Minibinder design against a DUF1934 domain-containing protein

The target was a DUF1934 domain-containing protein from an Oscillospiraceae bacterium, possibly a single domain of it.

Target sequence: MAKEGEKMLKKVRIEIITDRFEAKGSLYEVPTGQLLPAPENDPDQSQETEHMEMTVEASYHDDGHRVCIRYKESELSGMEGSTTSVSFQKNDQSLISMLRDGSVKTALIFEPTKRHLCVYQTQIMPFEVCVYTRSVNNCIETDGILEMDYTVELRGAQAEHTRFLLRVLPAFDKPATK

Starting binder sequence: SSLFDQVNFKSLEEIKIFLEQLIIVLKDLGMTRRAKFVEKVLKELEEYIEKNPGGANPEVVKKVKEYVKKQLEEMEKQ

Computed backbone of the complex, before any changes:
Amino acid sequence: MAKEGEKMLKKVRIEIITDRFEAKGSLYEVPTGQLLPAPENDPDQSQETEHMEMTVEASYHDDGHRVCIRYKESELSGMEGSTTSVSFQKNDQSLISMLRDGSVKTALIFEPTKRHLCVYQTQIMPFEVCVYTRSVNNCIETDGILEMDYTVELRGAQAEHTRFLLRVLPAFDKPATK
Amino acid sequence: SSLFDQVNFKSLEEIKIFLEQLIIVLKDLGMTRRAKFVEKVLKELEEYIEKNPGGANPEVVKKVKEYVKKQLEEMEKQ
């Protein structure tokens, strides 16, 4: 009987796919309390600014209340050397936290149909960003898949729409331990 | 007023660090065009600093801040 002190911490591989598109309009121009329309993208007009696909080793930590997947960013992500943690509470799985810890630091909050003001901490001043999340599909515990659709705007700058997919990959021919 | 206006820069080096860190944030957000724009402004500042060693008095820092402010405002219009 291993009740106390037993945590599920395991190494996994994860696949991350991110598609980013220029968004029209501003998240700051809509009065508080109104739902923002989804940003419109037209794939036929090639407004994509970034596509990124990577498979990396990650840690999967489940303490019975919260799941945290932690990995290092690759040179392809623009924040090489940073550690990213994607986490959620089991009793509120639609609210996703993404922490990035590197040369700049940030905590991004993704909550469906809501705007969150988030901050990048730097040496001189914080940079405020607005994150509007259209949808979260968190099937990490059932299927190993997390999908998010959101828009980010740096105040006074162009908004950027992101489709984010994280997939936990099955182990090799050796079974994963808990 | 812009976020840049609110910073009380004490030196050209602080303006340089601000631009460097802004580039990192823009790249993390996938805002590649804006990151390239700021990289050009940073290069101009670096060239100015190289040609004017010995530091800058407060009036030069103020003038460079105003130049960078105008560039960042121009970036927002694209």

All structures and changes in binding described here were computed predictions, not measurements.

The first design carried T32S, in the binder's second helix, where the threonine had no stable contact with the target. With T32S swapped in, the design ended up a stronger predicted binder. The serine formed a hydrogen bond to target E50. Both side chains have a hydroxyl, so losing the methyl group may have let this one find a better orientation. This design became the running best, and later designs kept S32.

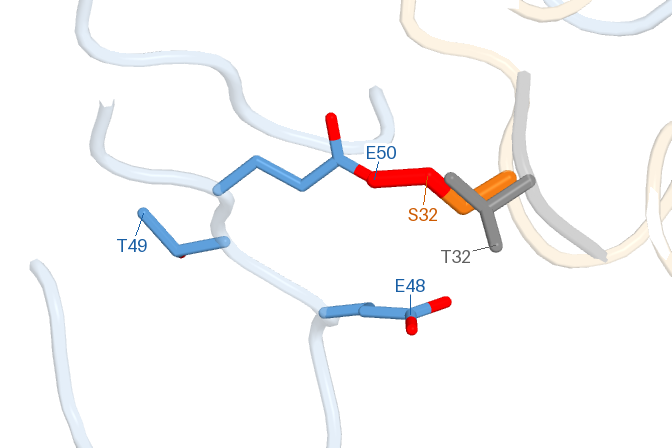
T32S near target E48, T49 and E50, with the old side chain gray, the new one orange and target residues blue. Each close-up shows one of several predicted models, with close polar atoms joined by dashes; the description keeps to bonds found in a majority of the models.

The next design paired F18Y with E76D. Binder F18, in the first helix, lay against target I124, M125 and F127, while E76, in the third, only grazed target G156. Versus the running best, the pair was predicted to bind worse and was dropped. Y18 kept the same neighbors and D76 brushed target G156 and A157, but binder Q21 lost its hydrogen bond to the target S103 backbone. A hydroxyl may suit that greasy patch poorly, though either mutation could have been responsible.

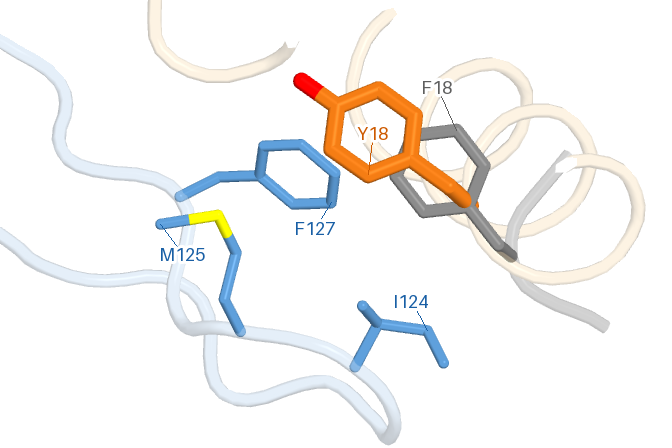
F18Y with target I124, M125 and F127.

L3I and E14L came next. Binder L3, in the N-terminal loop, rested on target M125, and E14, in the first helix, on target I124. Against the running best, the predicted advantage went to the running best by a wide margin. I3 still met M125, but L14 hardly reached I124, and binder Q21 and D28 lost hydrogen bonds to target S103 and R20. The first helix appeared to have been unsettled well beyond the mutated sites.

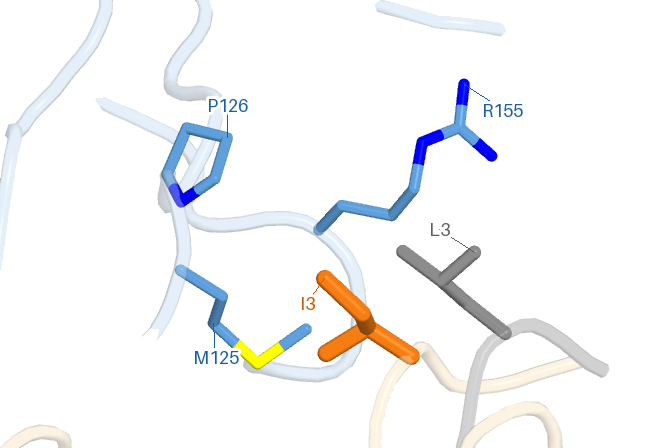
L3I with target M125, P126 and R155, the old binder overlaid on the new pose.

K27R changed a first-helix lysine that lay against target G78. Summed up in a word, its predicted binding was worse. The arginine only skimmed target S77 and G78. The charge was unchanged, so the broader guanidinium group may have fitted this loop less well.

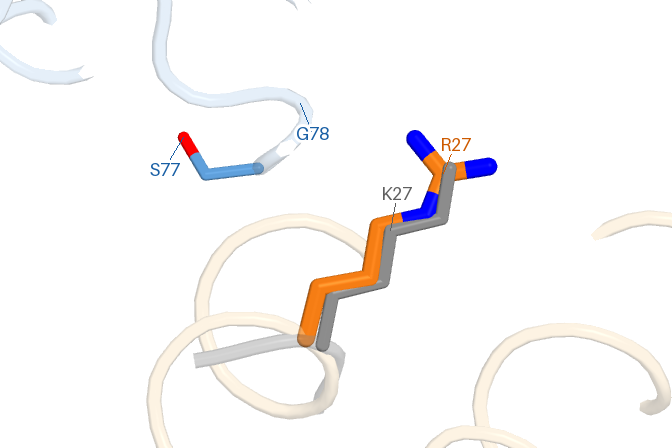
K27R with target S77 and G78.

Another design combined L3N with E14L, replacing the binder residues that rested on target M125 and I124. The predicted effect on binding, judged against the running best, was a large reduction. N3 touched target M125 and F127 and hydrogen-bonded to the backbone of target E128 and R155. L14 again made little contact with I124, and binder Q21 lost target S103 and V104. As the mutation shared by two poor designs, E14L became the suspect.

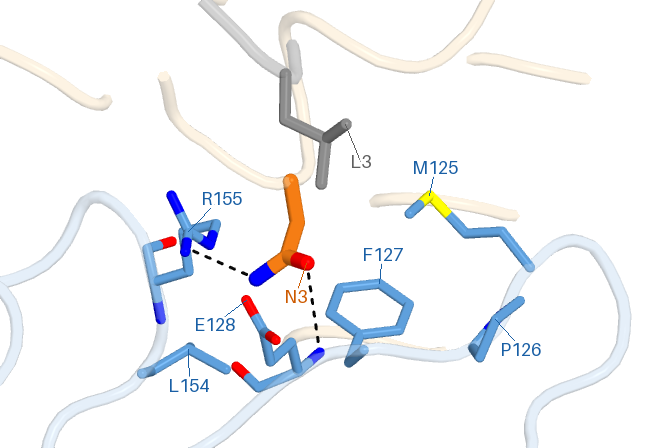
L3N with target M125, F127, E128 and R155, the old binder overlaid on the new pose.

R34H altered a second-helix arginine that lay across target A157 and Q158. With it swapped in, the binder was predicted to bind much like the running best, which stayed in place. The histidine retained Q158 alone, suggesting that neither the arginine's full reach nor its A157 contact mattered much.

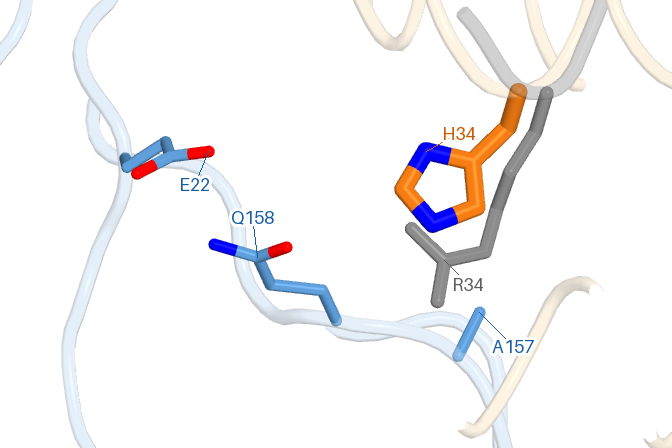
R34H with target E22, A157 and Q158.

Q21A and D28Q changed two polar residues in the first helix. Binder Q21 hydrogen-bonded to the backbone of target S103 and Q123 and touched V104 and T122. Binder D28 formed a salt bridge with target R100, hydrogen-bonded to target Y120, made a backbone hydrogen bond with target R20 and lay against M79. Versus the running best, the pair was predicted to bind far worse. A21 merely touched target T122 and F127, while Q28 kept M79 and bonded to the target V104 backbone. Alanine has no side-chain hydrogen bonds to offer and glutamine has no charge, so both probably contributed.

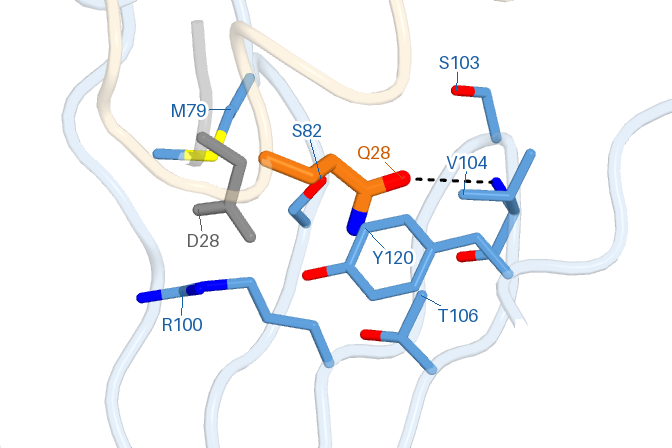
D28Q with target M79, R100, V104 and Y120.

V7F was then paired with D28G. Binder V7, in the N-terminal loop, touched target M125, and D28 held the polar network around target R100 and Y120. In predicted binding, the advantage lay with the running best. F7 added target I124, but G28 made only backbone hydrogen bonds, with target R100 and T106. Losing the carboxylate was a plausible cause, and glycine also tends to weaken helices, although V7F could not be cleared.

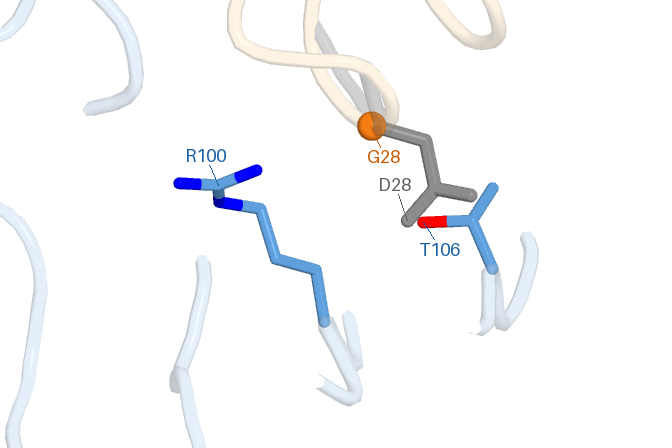
D28G with target R100 and T106, the old binder overlaid on the new pose.

E47K and V68F lay in the binder's second and third helices, where neither original residue had a lasting target contact. The short verdict on predicted binding was much worse. Neither new residue reached the target, though the binder's N-terminal loop rearranged, with L3 moving from target M125 to F127. The contacts did not explain the size of the loss, but the charge reversal or the added bulk may have disturbed the binder's own fold.

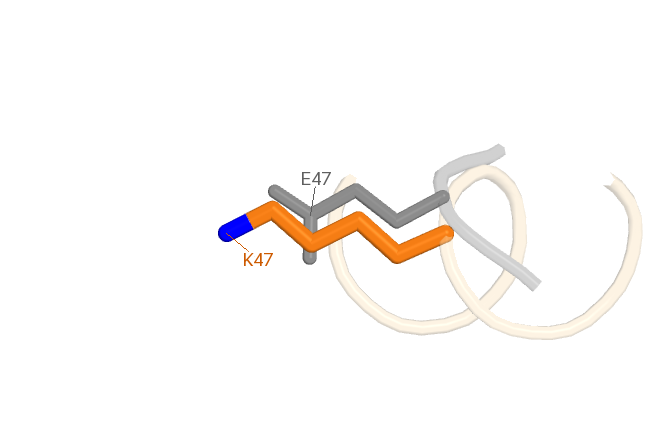
E47K, with no target residue close enough to be drawn.

L3N returned alongside R34H, replacing the binder leucine on target M125 and the arginine on target A157 and Q158. Judged against the running best, the predicted effect was neutral, and neither was kept. N3 only brushed target M125 and R155, and H34 again touched Q158. Since L3N was tolerated here, E14L looked still more likely to have caused the earlier losses.

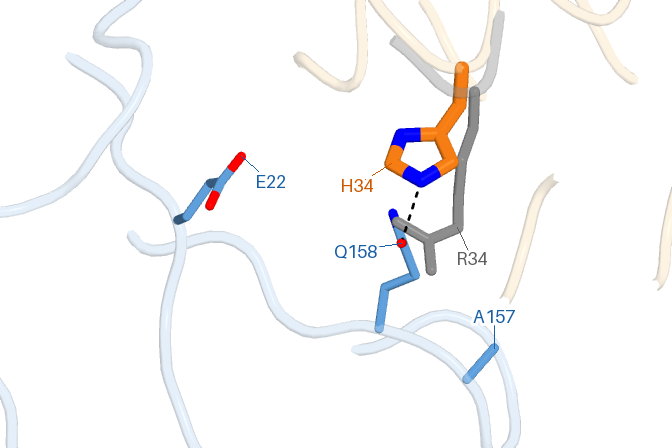
R34H with target E22, A157 and Q158.

I24V trimmed a first-helix isoleucine that sat against target M79 and V104. Swapping it in left predicted binding about level with the running best, and it was not adopted. Valine kept both contacts, so the extra carbon apparently added little.

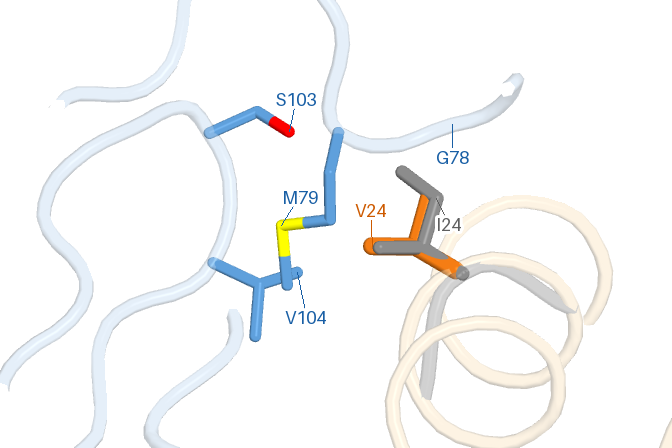
I24V with target G78, M79, S103 and V104.

I24F put an aromatic ring at the same site beside target M79 and V104. Versus the running best, it was predicted to bind worse. The phenylalanine kept both neighbors and also reached target R100. A large, rigid ring may have crowded the arginine that paired with binder D28.

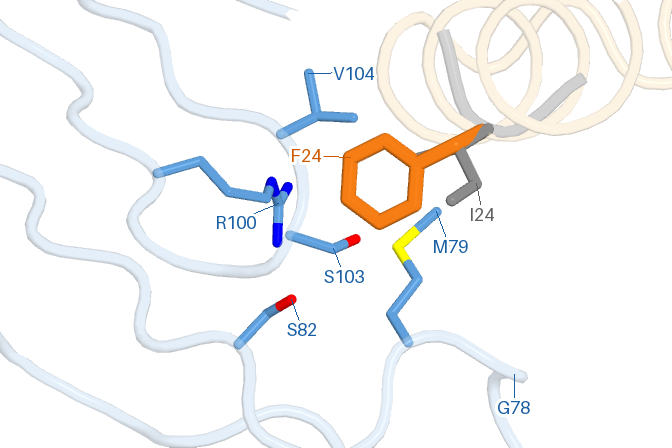
I24F with target M79, R100 and V104.

L26F and L29E both fell late in the first helix. Binder L26 was in only light contact with target L154, whereas L29 nestled against target Y120, V129 and V152. The predicted advantage went heavily to the running best. F26 settled onto L154, and E29 hydrogen-bonded to Y120 and kept V152 but lost V129. Placing a charge against these hydrophobic strand residues probably cost more than a hydrogen bond repaid, though the ring at 26 may also have hurt.

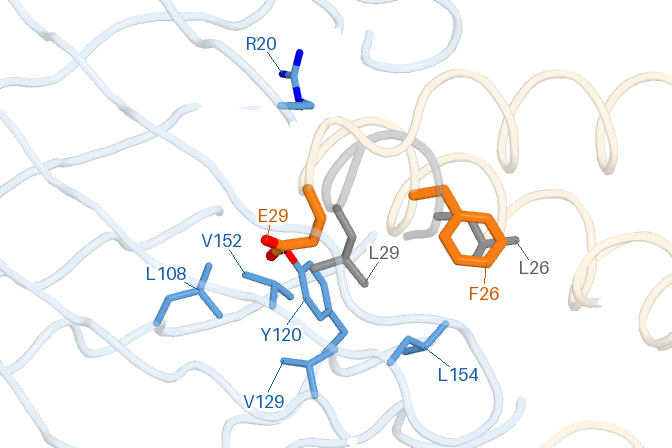
L29E and L26F with target Y120, V129, V152 and L154.

F9I and I17Y came together. Binder F9, in the N-terminal loop, touched target I124, and I17, in the first helix, touched target Q123 and I124. In brief, predicted binding was far worse. Y17 kept both neighbors and gained a hydrogen bond to Q123, but I9 came away from the target, and binder E14 and F18 also lost I124. The breakup of the cluster around I124 was a likely cause, whichever mutation started it.

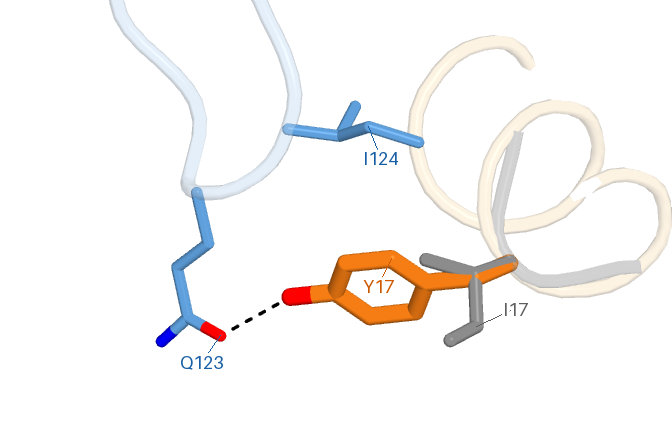
I17Y with target Q123 and I124, the old binder overlaid on the new pose.

E14A and L22I replaced the first-helix residues lying on target I124 and F127, respectively. The predicted effect, against the running best, was a large reduction in binding. The complex could not be placed with confidence, so there were no reliable new contacts to read. The result fitted the earlier suspicion about replacing E14, but L22I could equally have contributed.

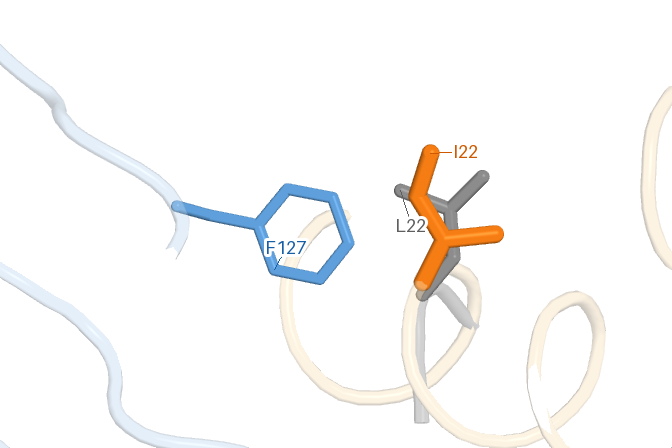
L22I with target F127.

L26M and R34V changed the binder leucine that grazed target L154 and the arginine on target A157 and Q158. With both swapped in, the design ended up a much weaker predicted binder. M26 made fuller contact with L154, V34 had no consistent target contact, and binder E14 lost target I124. Unlike histidine, valine failed to hold Q158, and it favors helices poorly. However, both designs with a changed residue 26 had now fared badly, so the cause remained open.

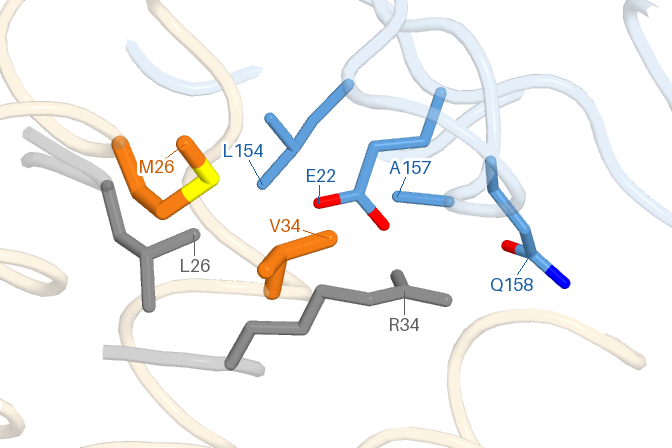
R34V and L26M with target L154, A157 and Q158.

I24K introduced a charge where the binder isoleucine met target M79 and V104. Versus the running best, it was predicted to bind about equally well and was not carried forward. The lysine gave up M79, kept V104 and hydrogen-bonded to target S103. The site therefore seemed to accept a flexible polar chain more readily than a rigid ring.

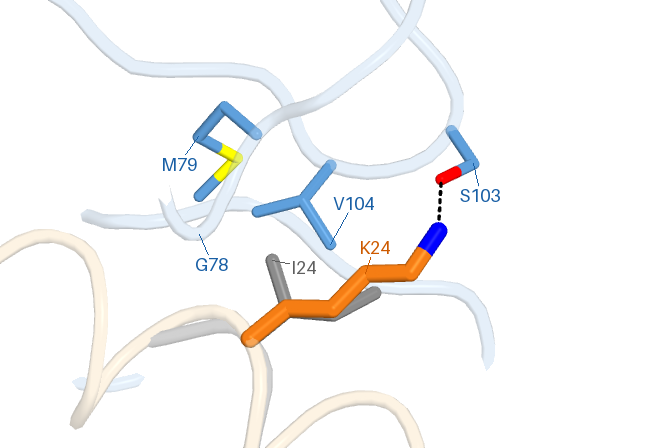
I24K with target M79, S103 and V104.

L22F and L29I changed two first-helix leucines, binder L22 on target F127 and binder L29 on target Y120, V129 and V152. Against the running best, the predicted advantage went to the variant. F22 kept F127 and added target L154, while I29 kept Y120 and V152 and traded V129 for L154. Together they probably filled this hydrophobic surface more closely, though neither was tested alone. Both were kept.

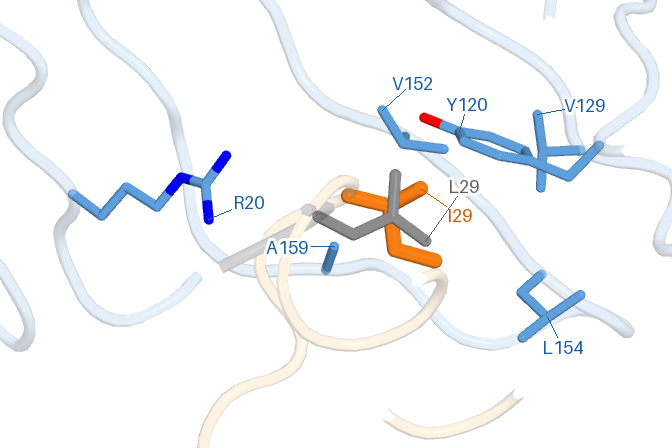
L29I with target Y120, V129, V152 and L154.

That design, carrying L22F, L29I and T32S, was the best overall. It had a confidently modelled interface and was predicted to bind far better than the starting binder.

Final binder sequence: SSLFDQVNFKSLEEIKIFLEQFIIVLKDIGMSRRAKFVEKVLKELEEYIEKNPGGANPEVVKKVKEYVKKQLEEMEKQ

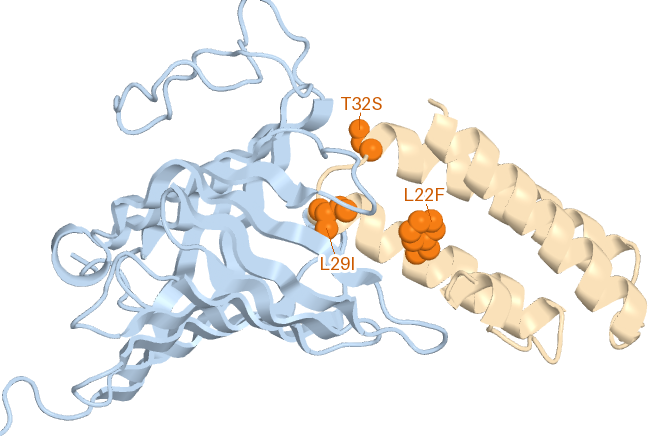
The final complex, with the target pale blue, the binder pale orange and the side chains that differ from the start shown as orange spheres.

For this target, the predictions favored a first helix that laid hydrophobic side chains along two adjoining surfaces. Binder I17 and F18, helped by L3, V7 and F9, covered the target loop around I124 and M125. Binder F22, V25 and I29 covered target Y120, F127, V152 and L154. The favored polar anchors were glutamine at binder position 21, bonded to the target Q123 backbone, and aspartate at 28, paired with target R100 and Y120. Serine was preferred to threonine at 32, although its partner in the final model was target E160 rather than E50. Binder R33 and E76 added salt bridges to target E22 and R155.

The predictions left room for valine or lysine at binder position 24, histidine at 34 and, alongside that histidine, asparagine at 3. They disfavored phenylalanine at 24 and arginine at 27. With less certainty, because the mutations came in pairs, they also argued against replacing E14, Q21 or D28, enlarging L26, putting a charge at 29, disturbing the cluster on target I124, or assuming that positions away from the interface were free to change.